# A nanobody interface with 7,8-dihydroneopterin aldolase

The target is 7,8-dihydroneopterin aldolase from Bacteroidota: MAKHTIEVNGIKCYSFHGCLVEEEKIGGHYTVNVSIVTNFEKSFKSDELKDTVDYVSINAIVKSEMDIRSKLIEHVGHRIIKRLKQEIKGIQSSKVKIIKHTPPIGGDVDDVAIIIEE

The starting nanobody, numbered sequentially along its chain: DVQLVESGGGLVQAGGSLGLSCAASGTTIRNNYVGWYRQAPGKQREMVATSTPDGETYYADSAKGRFTISRDNAKNTVYLQMNSLKPEDTAVYYCNYVKILSSTNADVYWGQGTQVTVSS

Co-folded model of the target and the binder:
């Protein structure tokens, strides 16, 4: 019943997501935050690198998937969640927030974000 | 500066095997994340196999049991052994290298791709 959380916040990406030609050609700034509920119990006892927080994999998954353009950031978020489930052992739940800075949606909007939790 | 060069692609009959390699220069793959992606015509590039710095490997469902990723840190090279190939494996295969800079920052590199065509 142990619940432990890994958070990797502030993964900075320059990516080309979106439906507009400008988005595809010029790109934009994104921030991705990942939260994983899991069990660190082995790591507490072993103090072994292989048993520690797998933030390297989280970072790599996010960066690689964000480097593959999608029209919808929800689609990228789904790809990231799928890869996390596949590569992070012992996931009880996971949450991905993708923040698109200065979105091209009329008005004075700082960012638009999606959150996918499973 | 960093360059990844894939080789080993080609035409092969269904059921056959093919070995891909990716030679890295301008960087070392030791202690960094590597992988293989593929992109079929009209489809999005997708992960096929990955290898973590600590030597763990992961595979897409479509590749499990048929494909094996490995690396040779001394030769600075990543491999993908593909067995029991199917026509749906036809794609351009890309080497993926993620150079870890910090817990939240990394640089992503891709090779130019190598074509794999599986005929029925």
């Amino acid at each position: 019943m142990a619940k432990h959380t890994i958070e990797v916040n502030g993964i900075k990406c320059y990516s080309f997501h979106g439906c507009l030609v400008e988005e595809e050609k010029i790109g934009g700034h994104y921030t991705v935050n990942v939260s994983i509920v899991t069990n660190f119990e082995k790591s507490f006892k072993s103090d072994e690198l292989k048993d520690t927080v797998d933030y390297v994999s989280i970072n790599a998954i996010v960066k690689s998937e964000m480097d593959i353009r999608s029209k919808l950031i929800e689609h990228v978020g789904h790809r990231i969640i799928k890869r996390l489930k596949q590569e992070i052992k012992g996931i009880q739940s996971s949450k991905v927030k993708i923040i698109k800075h200065t979105p091209p949606i009329g008005g004075d909007v700082d960012d638009v974000a999606i959150i996918i939790e499973e | 500066d960093v360059q990844l060069v894939e080789s080993g692609g080609g035409l092969v009959q269904a059921g056959g095997s093919l070995g891909l390699s990716c030679a890295a220069s301008g960087t070392t793959i030791r202690n960094n994340y590597v992988g293989w992606y593929r992109q079929a015509p009209g489809k999005q590039r997708e992960m096929v196999a990955t290898s973590t710095p600590d030597g763990e490997t992961y595979y897409a469902d479509s590749a499990k049991g048929r494909f094996t990723i490995s690396r040779d840190n001394a030769k600075n090279t990543v491999y993908l052994q593909m067995n029991s190939l199917k026509p749906e494996d036809t794609a351009v295969y890309y080497c993926n290298y993620v150079k870890i800079l910090s817990s939240t920052n990394a640089d992503v590199y891709w090779g130019q791709g190598t074509q794999v065509t599986v005929s029925s």

Every structure here is predicted, and every judgment of binding is computed from those structures rather than measured.

## The CDR2 and CDR3 loops

Consider first E56R/I100L. The binder's Glu56, in CDR2, forms a salt bridge with target Lys89, and its Ile100, in CDR3, rests against target Val56. In the prediction, the pair worsens binding greatly, and no reliable pose emerges. Placing arginine near a lysine may be repulsive, but the reshaped side chain at position 100 could matter too.

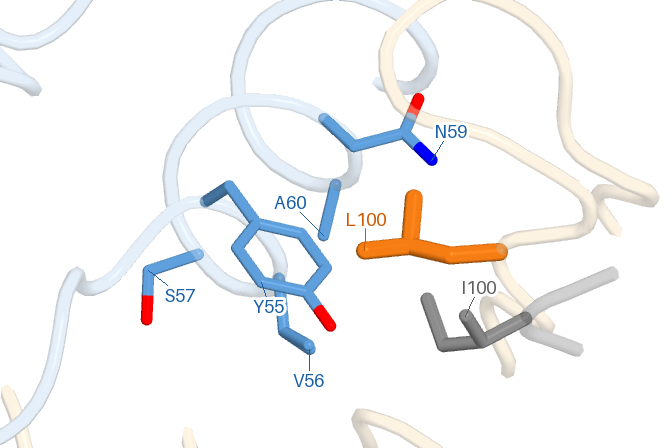
I100L overlaid on the earlier pose, with the old side chain gray, the new one orange, and target residues including Val56 and Ala60 blue. These views use one predicted model apiece and draw its polar contacts as dashes; the text counts only contacts that most of the models share.

The second round, P53Y/S103A, replaces the binder's Pro53, which leans on target Val56, and Ser103, which grazes target Val8, Tyr55 and Asn59. Predicted affinity turns out far lower than for the starting design. The variant cannot be placed with confidence, so contacts offer no explanation.

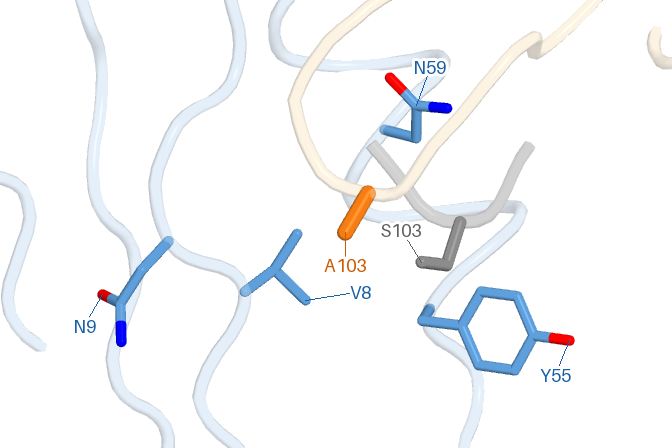
S103A overlaid on the earlier pose, near target Val8, Tyr55 and Asn59.

S103F/N105H changes the same lightly engaged serine along with the binder's Asn105, whose backbone hydrogen-bonds to target Asn59. For this pair, binding is expected to fall steeply. The model finds no dependable arrangement, perhaps because two rings are hard to fit into this short stretch of CDR3.

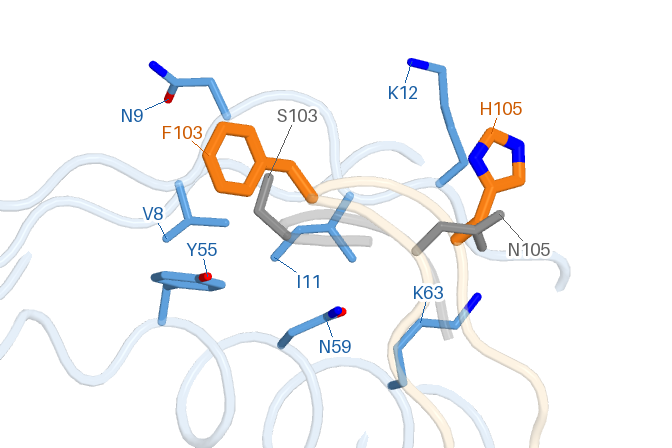
S103F/N105H overlaid on the earlier pose, near target Val8, Tyr55, Asn59 and Lys63.

Here Y33Q/Y58K is examined. The binder's Tyr33, in CDR1, lies against target Ser57 and Ala60 and hydrogen-bonds to Arg83 and Glu87. Its Tyr58, in CDR2, rests on target Glu87 and bonds to that residue's backbone. Modelled binding is greatly diminished, and the pose becomes uncertain. Flexible polar side chains probably replace two broad aromatic surfaces poorly.

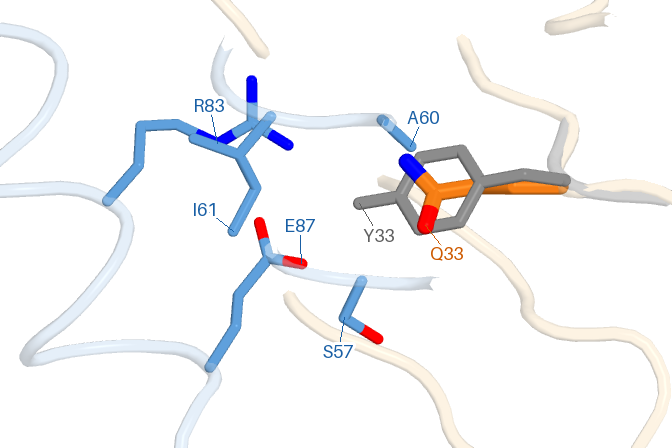
Y33Q overlaid on the earlier pose, among target Ser57, Ala60, Arg83 and Glu87.

E56D/S103G shortens the binder's acidic partner for target Lys89 and removes the serine side chain near target Tyr55. Against the starting design, the computed result is worse. The nanobody docks differently, with its Asp56 lacking a steady partner and its Gly103 brushing target Tyr14 and Asp67. Aspartate may be too short for the salt bridge, and glycine may loosen the loop.

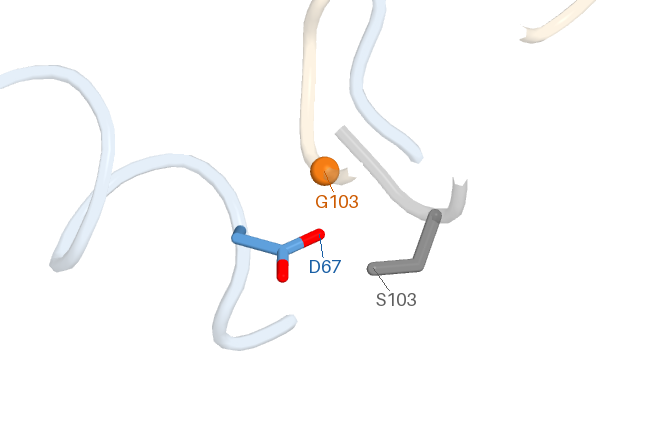
S103G near target Asp67, with the old binder overlaid on the new pose.

## Along the target helix from Tyr55 to Asp67

Consider Y33R/D54E, which alters the binder's tyrosine over target Ser57 and Ala60, and the binder's Asp54, which has no lasting contact. The predicted effect is much weaker binding, with no credible pose. As with glutamine, losing the ring at position 33 is a plausible cause. The starting sequence remains the best design so far.

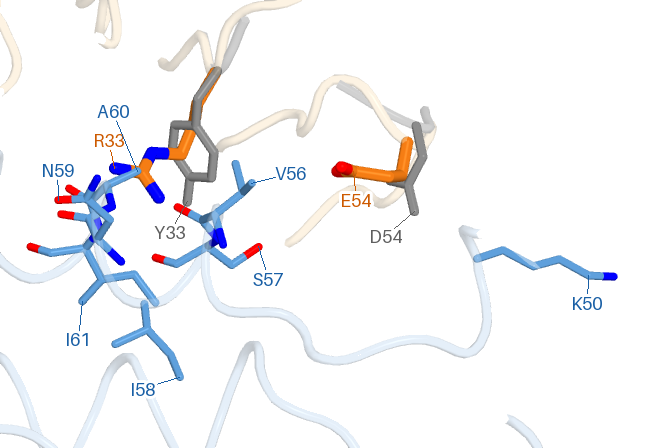
Y33R/D54E overlaid on the earlier pose, near target Lys50, Ser57, Ala60 and Ile61.

P53R/A106V replaces the binder's proline beside target Val56 and its Ala106, a CDR3 residue whose backbone bonds to target Lys63. Computed affinity turns out higher, and both mutations are carried forward. The binder's Arg53 still touches Val56 and adds a salt bridge to target Asp54, while its Val106 keeps the backbone bond and settles against target Asn59 and Lys63. The charge pair and added packing appear to outweigh hydrogen bonds lost elsewhere, though neither mutation can be credited alone.

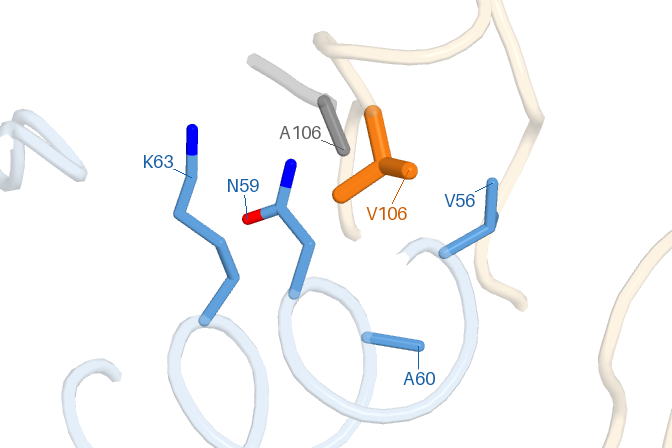
A106V beside target Val56, Asn59, Ala60 and Lys63.

Y58F/S103V removes the hydroxyls from the binder's Tyr58, which now contacts target Gln86 as well as Glu87, and Ser103, now against target Tyr55. The model expects binding to fall relative to the best design so far. The binder's Phe58 still touches Glu87 but loses Gln86 and the hydrogen bond, while its Val103 stays on Tyr55. The binder's Val106 also loses its backbone bond, so forfeited polar contacts may explain the decline.

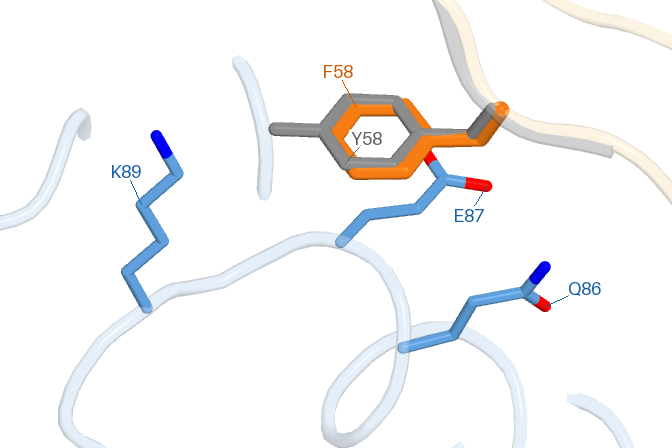
Y58F beside target Gln86, Glu87 and Lys89.

The next round examines V98P/V108T in CDR3, where Val98 sits on target Ala60 and Val108 meets target Lys63, Ser64 and Asp67. Predicted binding is sharply diminished. The pose shifts: the binder's Pro98 lands on target Leu20 and Glu22, its Thr108 has no stable contact, and its Tyr33 loses contacts along the helix. Proline may distort the loop's base, and threonine puts a polar group at a packing position.

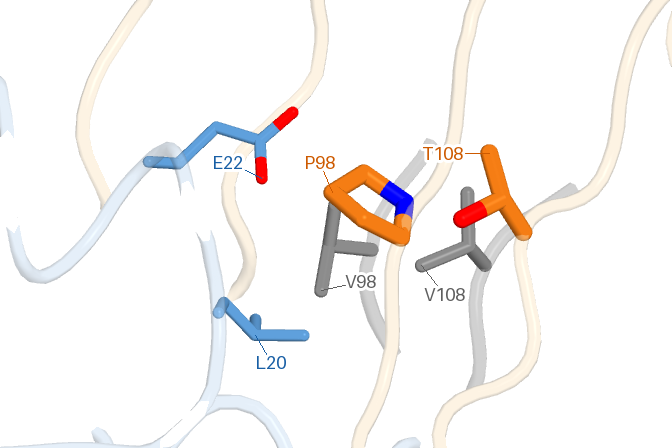
V98P/V108T with target Leu20 and Glu22, the old binder overlaid on the new pose.

## Around target Tyr55, Val56, Glu87 and Lys89

E56N/I100L neutralizes the binder's partner for target Lys89 and again changes its isoleucine on target Val56. Compared with the best design so far, the prediction is far worse, and no trustworthy pose is found. Both rounds containing I100L also remove the acid at position 56, so the two effects cannot be separated.

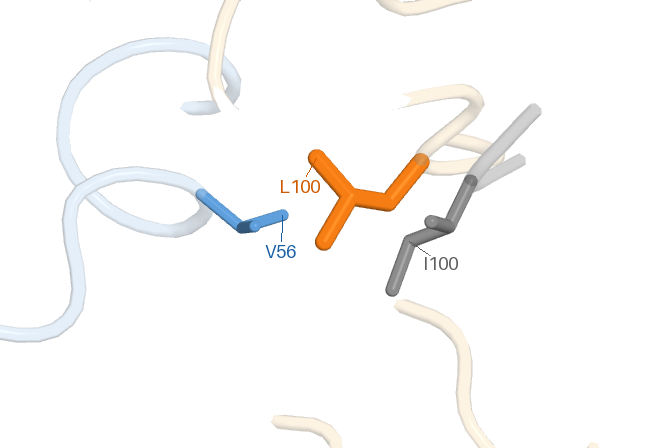
I100L overlaid on the earlier pose, beside target Val56.

Consider Y33W/T52Y. The binder's Tyr33 now covers target Val56, Ser57 and Ala60 and hydrogen-bonds to target Asp54 and Ser57, while its Thr52, in CDR2, has no regular partner. The pair improves modelled binding and is retained. The binder's Trp33 spreads across target Ser57, Ala60 and Ile61, and its Tyr52 reaches target Glu87 with a hydrogen bond. The broader ring and new bond probably compensate for hydrogen bonds lost at binder positions 33, 37 and 58.

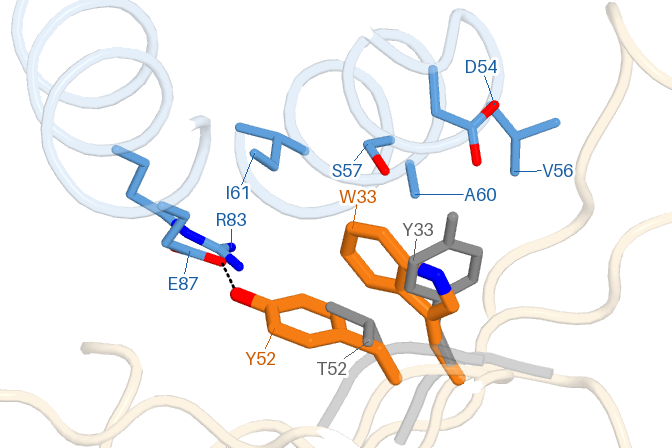
Y33W/T52Y among target Ser57, Ala60, Ile61 and Glu87.

S103E/T104V changes neighbours in CDR3: Ser103 skims target Tyr55 and Val56, and Thr104 bonds through its backbone to target Asn59. Predicted affinity turns out higher, making this the best design so far. The new Glu103 and Val104 both press against target Tyr55, and the backbone bond survives. Nearby, the binder's Val106 gains contact with target Val56 as its Arg53 loses it, and some contacts with target Lys63 disappear. Fuller coverage of the Tyr55 ring is a likely benefit, since the glutamate forms no salt bridge.

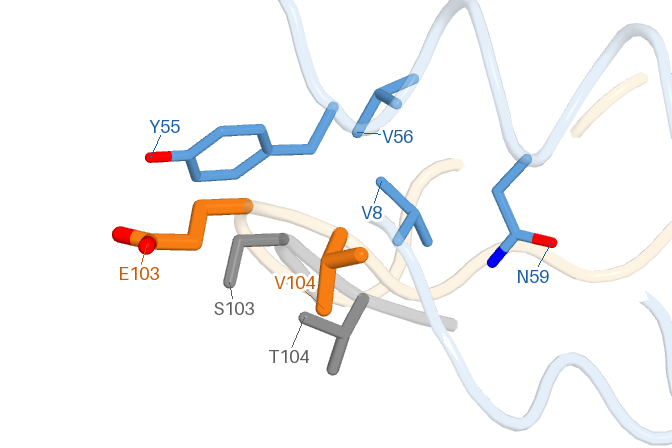
S103E/T104V beside target Val8, Tyr55, Val56 and Asn59.

R53S/I100Y removes the binder's arginine paired with target Asp54 and enlarges its residue on target Val56. For these mutations, binding is expected to fall a long way. No convincing complex is modelled, leaving the missing salt bridge and crowding by tyrosine as possible causes.

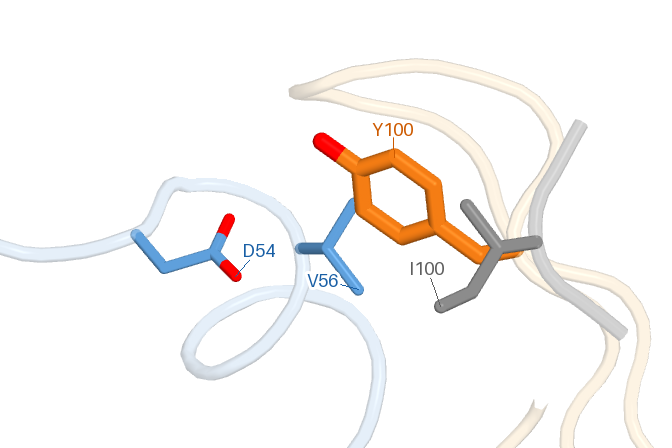
I100Y overlaid on the earlier pose, near target Asp54 and Val56.

## Aromatic side chains and their CDR3 companions

Here Y58W/E103D is examined, affecting the binder's ring on target Gln86 and Glu87 and its glutamate on target Tyr55. Computed binding is diminished. The new Trp58 keeps both partners, whereas Asp103 only grazes target Asp54, Tyr55 and Val56. The shorter acid may cover Tyr55 less well, although a cost from tryptophan cannot be excluded.

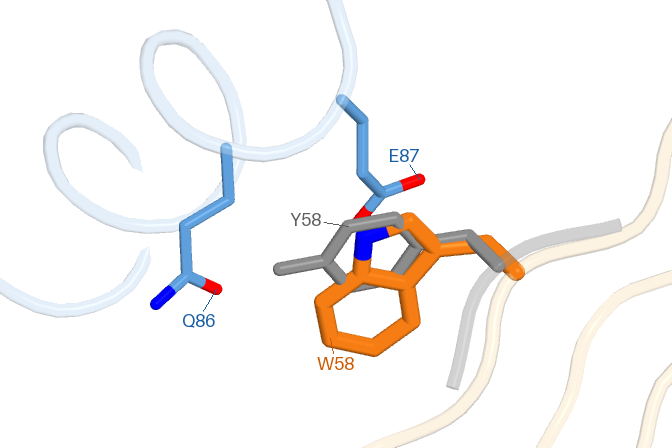
Y58W beside target Gln86 and Glu87.

W33L/N96T replaces the binder's tryptophan over target Ser57, Ala60 and Ile61, and its Asn96, a CDR3 residue in faint contact with target Ser64. Set against the best design so far, the variant is predicted to be far worse. Its placement is unresolved, as in every round that puts a nonaromatic residue at position 33, which suggests that hydrophobicity alone is insufficient there.

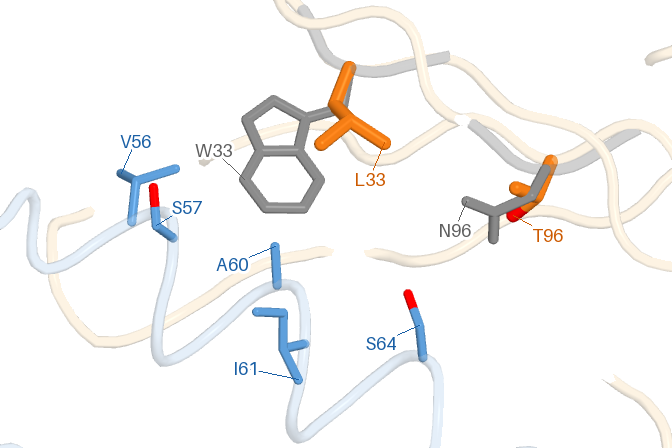
W33L/N96T overlaid on the earlier pose, near target Ser57, Ala60, Ile61 and Ser64.

Consider Y58N/V108Q, which exchanges the binder's tyrosine on target Gln86 and Glu87, and its valine on target Lys63, for amides. The pair greatly worsens predicted binding. Yet the new Asn58 hydrogen-bonds to target Gln86, and Gln108 bonds to target Ser64, Asp67 and the Lys63 backbone. These gains do not explain the result. The cost may lie in stripping water from the amides, losing the ring, or losing contact between the binder's Trp110 and target Ser64.

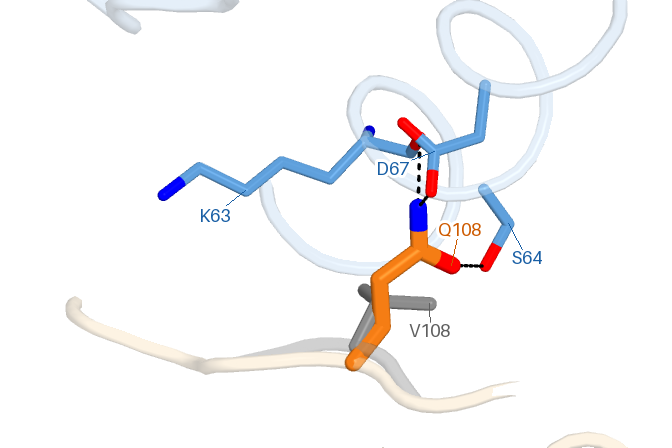
V108Q beside target Lys63, Ser64 and Asp67.

W33F/V104T shrinks the binder's ring over target Ser57, Ala60 and Ile61, and restores threonine where its Val104 meets target Tyr55 and Asn59. Modelled affinity turns out lower. The binder's Phe33 touches target Val56, Ser57 and Ala60 but misses Ile61, and its Thr104 keeps the backbone bond but leaves Tyr55. Reduced nonpolar contact at either site could account for the drop.

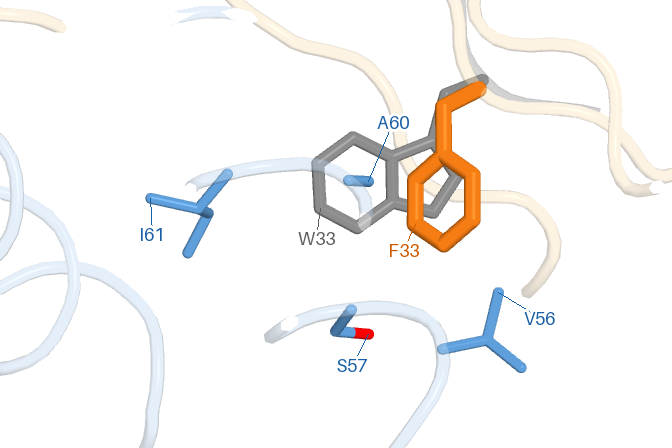
W33F beside target Val56, Ser57, Ala60 and Ile61.

## The interface as a whole

The best design overall carries Y33W/T52Y/P53R/S103E/T104V/A106V. It has a confidently modelled interface and is predicted to bind far better than the start.

Its sequence is: DVQLVESGGGLVQAGGSLGLSCAASGTTIRNNWVGWYRQAPGKQREMVATSYRDGETYYADSAKGRFTISRDNAKNTVYLQMNSLKPEDTAVYYCNYVKILSEVNVDVYWGQGTQVTVSS

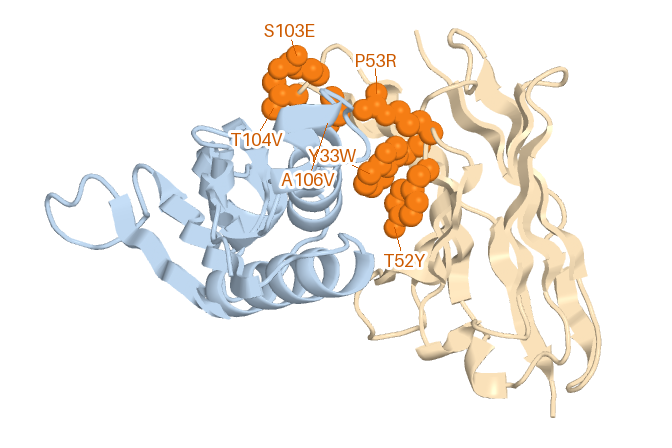
The final complex, with the target pale blue, the binder pale orange, and side chains that differ from the start as orange spheres.

The predictions favor broad, largely nonpolar coverage of the target helix that begins at Tyr55. Binder position 33 suits a large aromatic residue, with tryptophan reaching target Ile61. Branched hydrophobic residues at binder positions 98, 100, 104, 106 and 108 line the same helix, and Glu103 joins Val104 against target Tyr55.

In CDR2, the favored design pairs Arg53 with target Asp54, bonds Tyr52 to target Glu87, and lays Tyr58 on target Gln86 and Glu87. It also keeps the binder's Glu56, although the early salt bridge is not among the final contacts. The framework residues Tyr37, Gln44, Arg45, Met47 and Trp110 engage the target around Asp67, Ile68, Arg79 and Arg83, and their tolerance for change is untested.

The predictions disfavor variants that lose the ring at binder position 33, replace Glu56, Tyr58 or Ile100, put proline at 98, or make 108 polar, even when new hydrogen bonds appear. Because every round changes two residues, each preference for a single position remains an inference.